Mutating a helical minibinder against a bacterial DUF4145 protein

The target was a bacterial DUF4145 domain-containing protein, possibly a single domain of it, and the binder had 73 residues.

Target sequence: IEKPNEDLNEEIKSIYLEAAKIVTDSPKGATALLRLALQKLMIQIGKNGKDINKDIGELVKEGLSPKVQQSLDLLRVVGNHAVHPGQIDFDDDENIALNLFKILNYIAEELITKPKEINSLYESIIPEETKKHIKERDKK

Starting design: SVEELRAIVRRFRQIVRDAEAEYREALEDVEEAEEEGDEEELAEAESAVANLRQNLAIYRAGLQDIEERLARQ

This is the structural model for those sequences.
């Protein structure tokens, strides 16, 4: 199991690592923890966290890529498997849980890490006066 | 180890308690939206209740599963 994305906050990383410790023994427990991690990730990126469908919808309006949307929906739907075992036809619960770790890291990479890298370049390269003009151009 | 499992169970129980509190808060939001007569706010609050109810069910199932594992230790 890969390490949690470095840009996930400490609470989410703790949940991720606990899920990794139990995934072999309690795949449903690991899946539940990863669903919680998704809820906390929505909060980390500034969403409400009480309604994942609404949070995803807001991200889509903000320009969320279709693949990130699919990944969020996969984690949301697969997380429901813990209470509806026949709803998704997977080979076993452990394999389902193992894939959720990858999906969570992918979401973090796209929503936090990549934007952070671009912002870092922008701040280091773009002169302050130009930043001011850009802000005035885009002002709402 | 058994001690690690016990620690995870304790954390999981807190997750369930927090989810129960979130669910109760969401029910209050529905009542508040109904009183105000704001149809859009009511729809949002009801959607949150449905989502949080599902989250609570997922967390409870996960807790039960790990508690059963601890009992076999």

All structures and binding effects here are model predictions, not experimental findings.

The design laid two helices against a mostly helical site. From helix 1, I8 packed on target I22, R11 paired with target E18, F12 covered target G29, A32 and L33, and I15 touched target L36. From helix 2, I58 sat among target A32, R35, G79, N80 and V83, and Y59 reached target L36 and Q39. Binder E44, S47 and N51 met the target's K50–K54 stretch, while binder D65 and R69 met its D25–K28 stretch. Each step mutated the template, meaning the best binder so far.

The first step, E4→D/E31→Q/R69→K, left the score about level. Position 4 only grazed target K21 either way, and position 31 had no steady contact. In place of the arginine's salt bridge to target D25, K69 hydrogen-bonded to that residue's backbone. Binder Q54 also lost its bond to target N80, with no evident net cost.

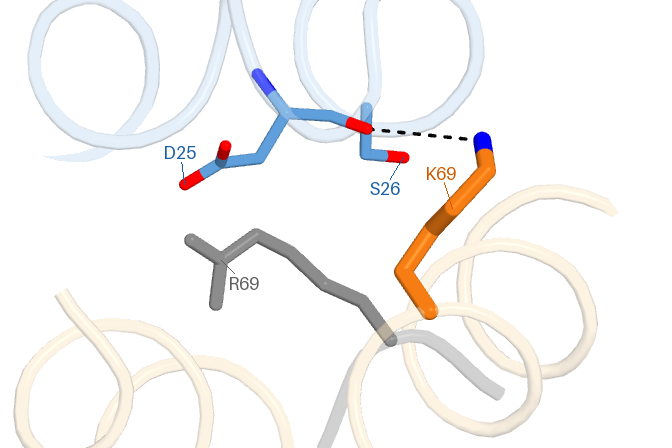
R69→K near target D25 and S26, with the old side chain gray, the new one orange and target residues blue. Only one of the repeated predictions is pictured each time, with dashes for its possible hydrogen bonds; the text goes by what most predictions agree on, which may be fewer bonds.

E25→Q/A57→F/G62→H was strongly disfavored by the calculation, and the binder could no longer be placed with confidence. In the template, A57 packed on target V83, G62 lay close to target K28, G29 and A32, and E25 brushed target K50. Two rings in place of such small residues may have kept helix 2 from seating, though no mutation was tested alone.

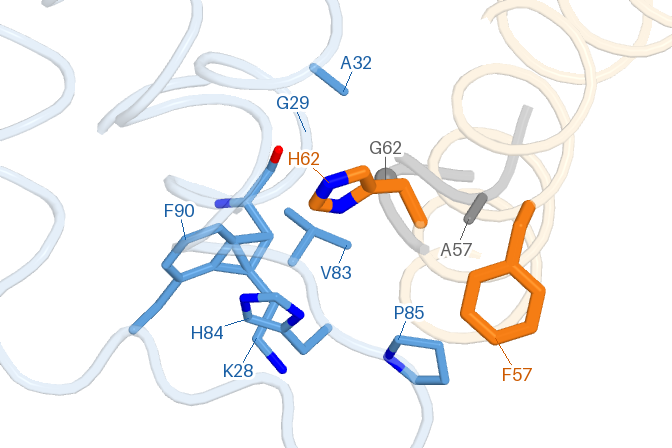
G62→H and A57→F with target K28, G29, A32 and V83.

Q54→E was neither favored nor disfavored. The glutamate kept the hydrogen bond and packing with target N80 and added a salt bridge to target R35. The cost of stripping water from the charges may have offset the new pairing.

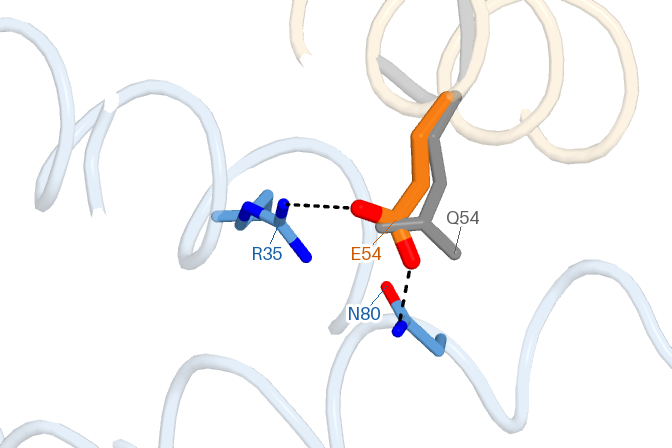
Q54→E beside target R35 and N80.

With E44→D, the model found binding about as likely as before. The shorter acid on helix 2 still formed the salt bridge to target K54, whose flexible side chain could presumably meet either length.

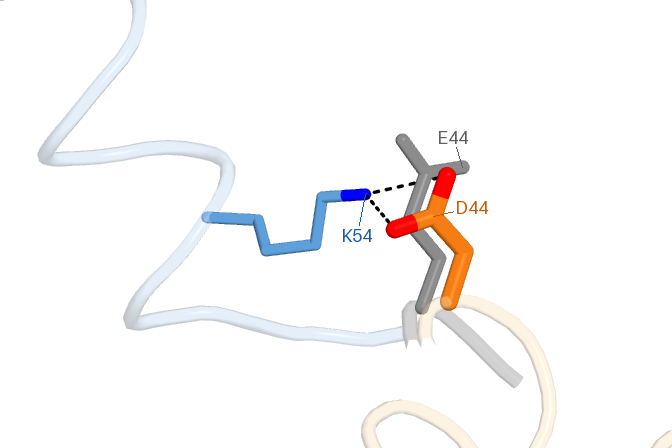
E44→D beside target K54.

R11→Y also scored on a par with the template. The tyrosine gave up the salt bridge to target E18 but still packed on it and reached L33, so nonpolar contact may have made up for the charge pair. Binder R69 meanwhile traded its salt bridge with target D25 for a backbone hydrogen bond.

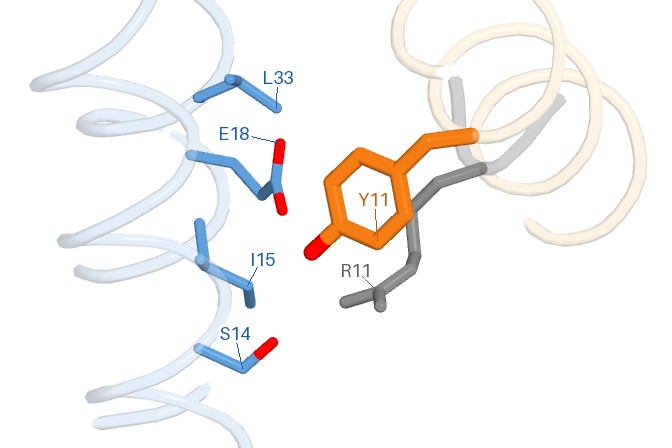
R11→Y among target S14, I15, E18 and L33.

D65→Y was inferior by the score. The aspartate had hydrogen-bonded to target S26 and packed on K28, whereas the tyrosine lay on K28 and V83 without that bond. Binder F12 lost touch with target G29, E44 lost its salt bridge, and N51 switched its bond from the target K50 backbone to D51. Such distant changes suggested that the ring had shifted the whole binder.

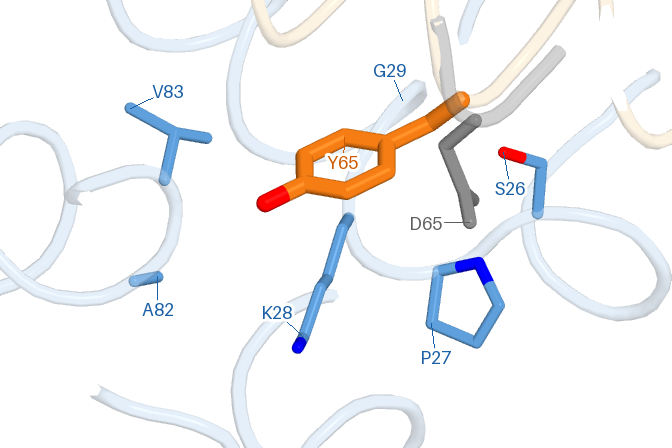
D65→Y near target S26, K28 and V83.

Y59→H made the design less likely to bind, by the model. Histidine still packed on target L36 and also touched A32, but the hydrogen bond to Q39 was gone, as was the bond from binder N55 to target R35. The tyrosine's length and hydroxyl seemed to suit a spot with a leucine close by and an amide farther out.

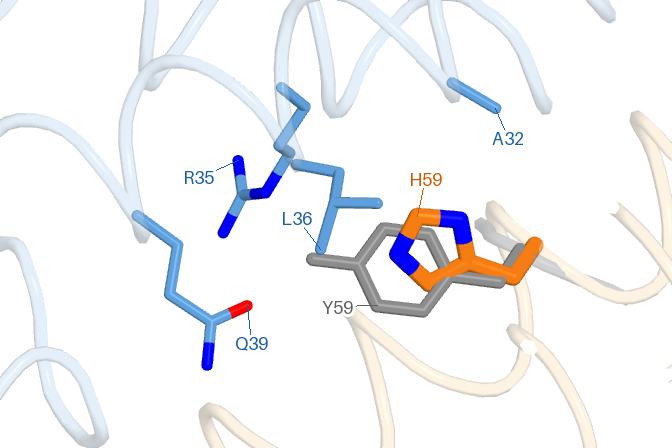
Y59→H among target A32, R35, L36 and Q39.

The calculation was indifferent to F12→M. Methionine only skimmed target G29, A32 and L33, where the ring had packed, but binder Y59 gained contact with target A32 and R35, which perhaps compensated.

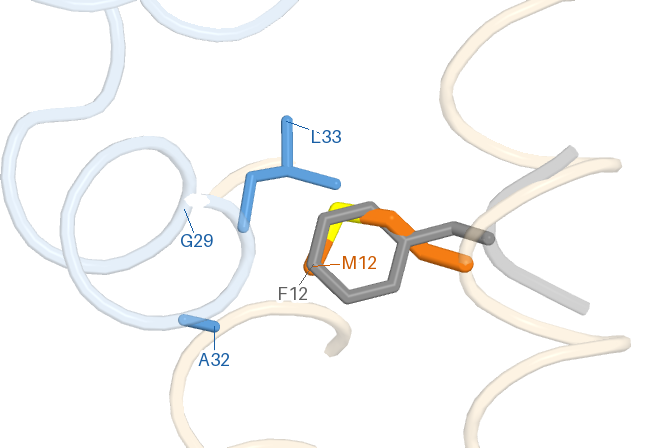
F12→M over target G29, A32 and L33.

E25→D made no appreciable difference to the score. This helix 1 glutamate had been at the limit of contact with target K50, so little was lost when the shorter acid fell out of reach.

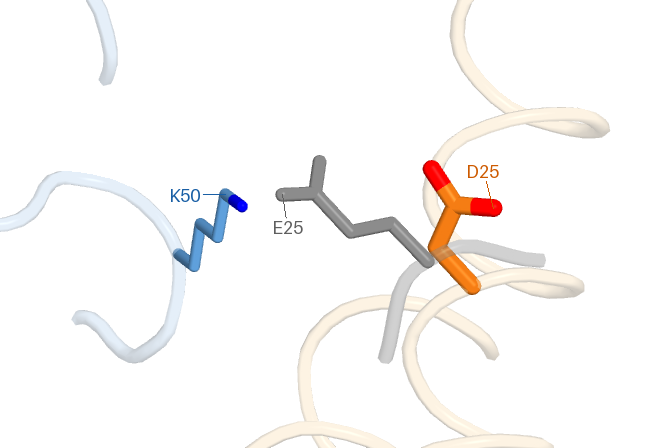
E25→D near target K50.

Next, F12→L/A48→E/D65→G was disfavored by the calculation. Leucine kept only L33 of the ring's three target partners. E48 put a negative charge close to target D51, and binder S47 lost its bond to that residue. G65 gave up the bond to target S26 and the packing on K28, and glycine also tends to weaken helices. Any of these could have contributed. The template was still the starting design.

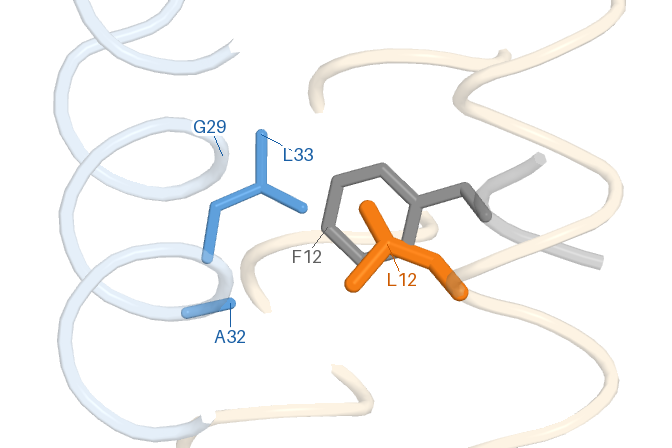
F12→L over target G29, A32 and L33.

E4→D/A48→V/L52→S was superior by the score and became the template. V48 packed on target K50, which alanine had scarcely reached, plausibly using the nonpolar stem of the lysine. S52 dropped the leucine's faint contact with K50, and D4 remained marginal at target K21. Elsewhere, binder L5 settled on target I22, N51 gained a bond to the target I52 backbone, and R69 exchanged its D25 salt bridge for a backbone bond. The credit could not be assigned to one mutation.

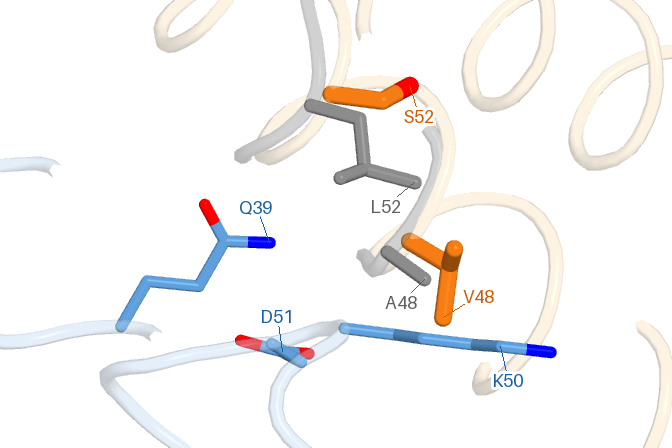
A48→V and L52→S near target Q39, K50 and D51.

D4→E/F12→Y/I58→L was about as likely to bind as this new template, by the model. Y12 kept the ring's packing and added a hydrogen bond to the target G29 backbone. L58 kept the isoleucine's partners except target N80, and E4 was still only near target K21. Binder L5 and I66 lost their packing on target I22 and G29, respectively, so gains and losses may have cancelled.

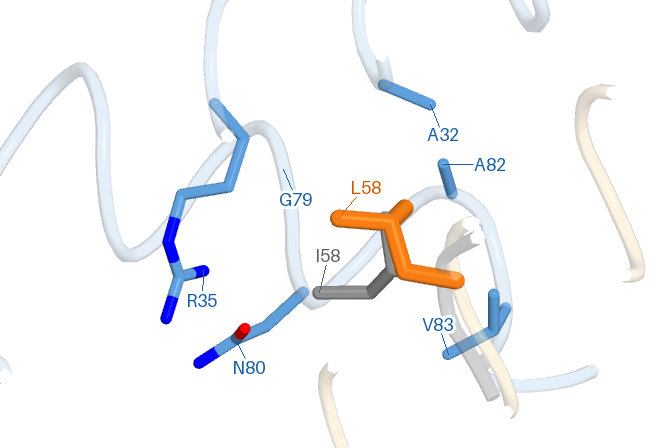
I58→L among target A32, R35, G79, N80 and V83.

I8→A was favored by the calculation and was carried forward. The isoleucine had packed on target E18 and I22. Alanine kept the I22 contact and hydrogen-bonded to E18 through its own backbone, while binder L5 gained packing on target D25 and R11 a bond to target S14. The smaller side chain probably let the start of helix 1 lie closer to the target, and alanine is also a better helix former.

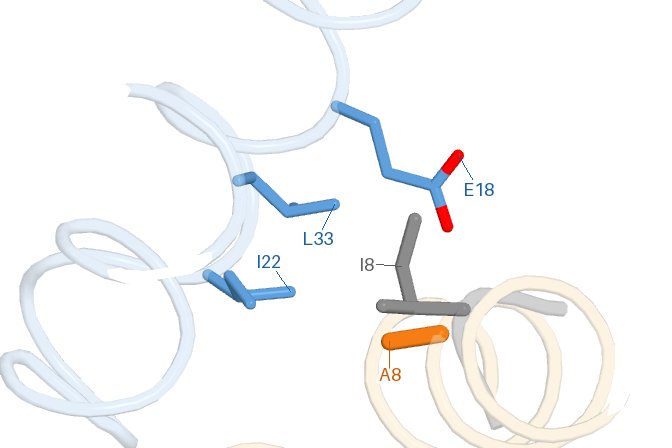
I8→A beside target E18, I22 and L33.

V48→A/Q54→L/R69→Y came out roughly even with the template. A48 lost the packing on target K50, L54 had only glancing contacts, like the glutamine in this template, and Y69 hydrogen-bonded to and packed on target D25. Around the target's K50 loop, binder S47 lost its bond and N51 moved from the backbone to D51, while binder E22 and N55 gained polar contacts with K50. The loop apparently accepted more than one arrangement.

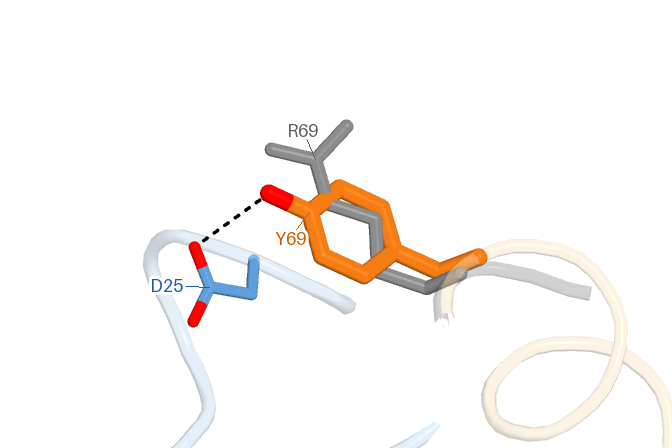
R69→Y beside target D25.

E31→Q was neutral by the score. Neither side chain at this helix 1 position made steady contact with the target, so removing the charge had little to affect.

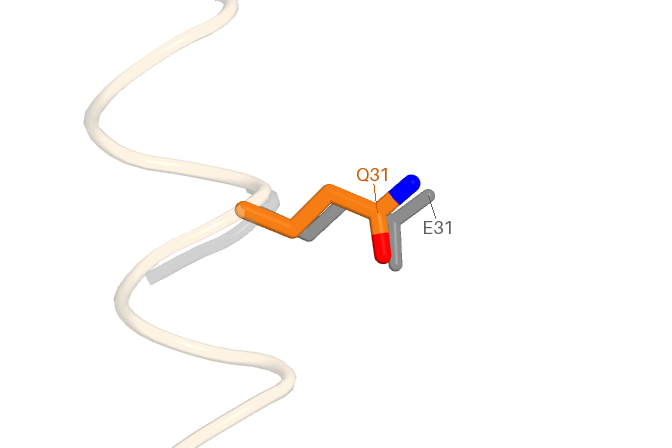
E31→Q, with no target residue close enough to be drawn.

For R69→K, the predicted chance of binding was essentially unchanged. Lysine merely grazed target D25 and S26, losing the arginine's packing and backbone bond, and binder A8 lost its bond to target E18. The contacts did not explain why this cost so little, but they cautioned against crediting that one A8 bond for the earlier gain.

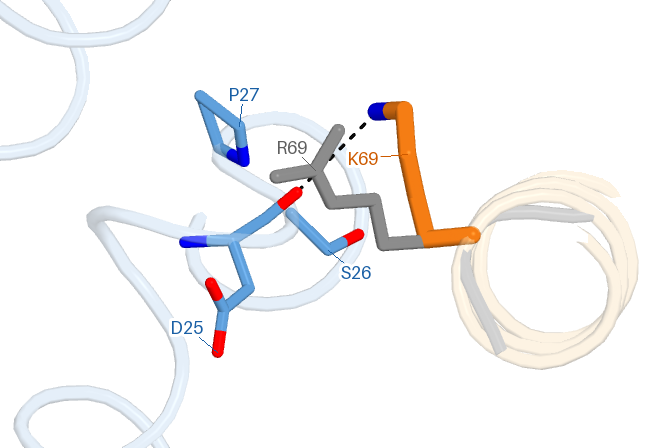
R69→K near target D25, S26 and P27.

The best design carried E4→D/I8→A/A48→V/L52→S. It was far superior to the start by the score, with a confidently predicted interface.

Final design: SVEDLRAAVRRFRQIVRDAEAEYREALEDVEEAEEEGDEEELAEAESVVANSRQNLAIYRAGLQDIEERLARQ

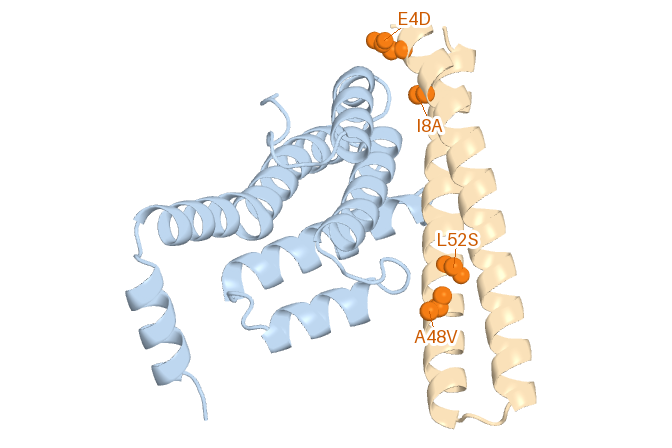
The final complex, with the target pale blue, the binder pale orange and side chains that differ from the start as orange spheres.

Against this target, the predictions favored a nonpolar center with close-fitting polar contacts around it. Binder F12, I15, I58 and Y59 covered the surface around target G29, A32, L33 and L36. Position 12 tolerated methionine, and tyrosine at 12 with leucine at 58 was tolerated in combination. Tyrosine was preferred to histidine at 59, where it reached target Q39, and aspartate to tyrosine at 65, where it bonded to target S26. Alanine was preferred to isoleucine at 8, facing target E18 and I22. Binder E44, S47 and N51 held the target's K50–K54 stretch, and V48 with S52 belonged to a favored combination, though valine was not shown to be essential.

Salt bridges mattered less in the predictions, since one could be added at 54 or lost at 11 or 69 with little effect. On the less certain evidence of combined mutations, the predictions favored keeping 57 and 62 small, and avoiding glycine at 65, leucine at 12 and an acid at 48 beside target D51.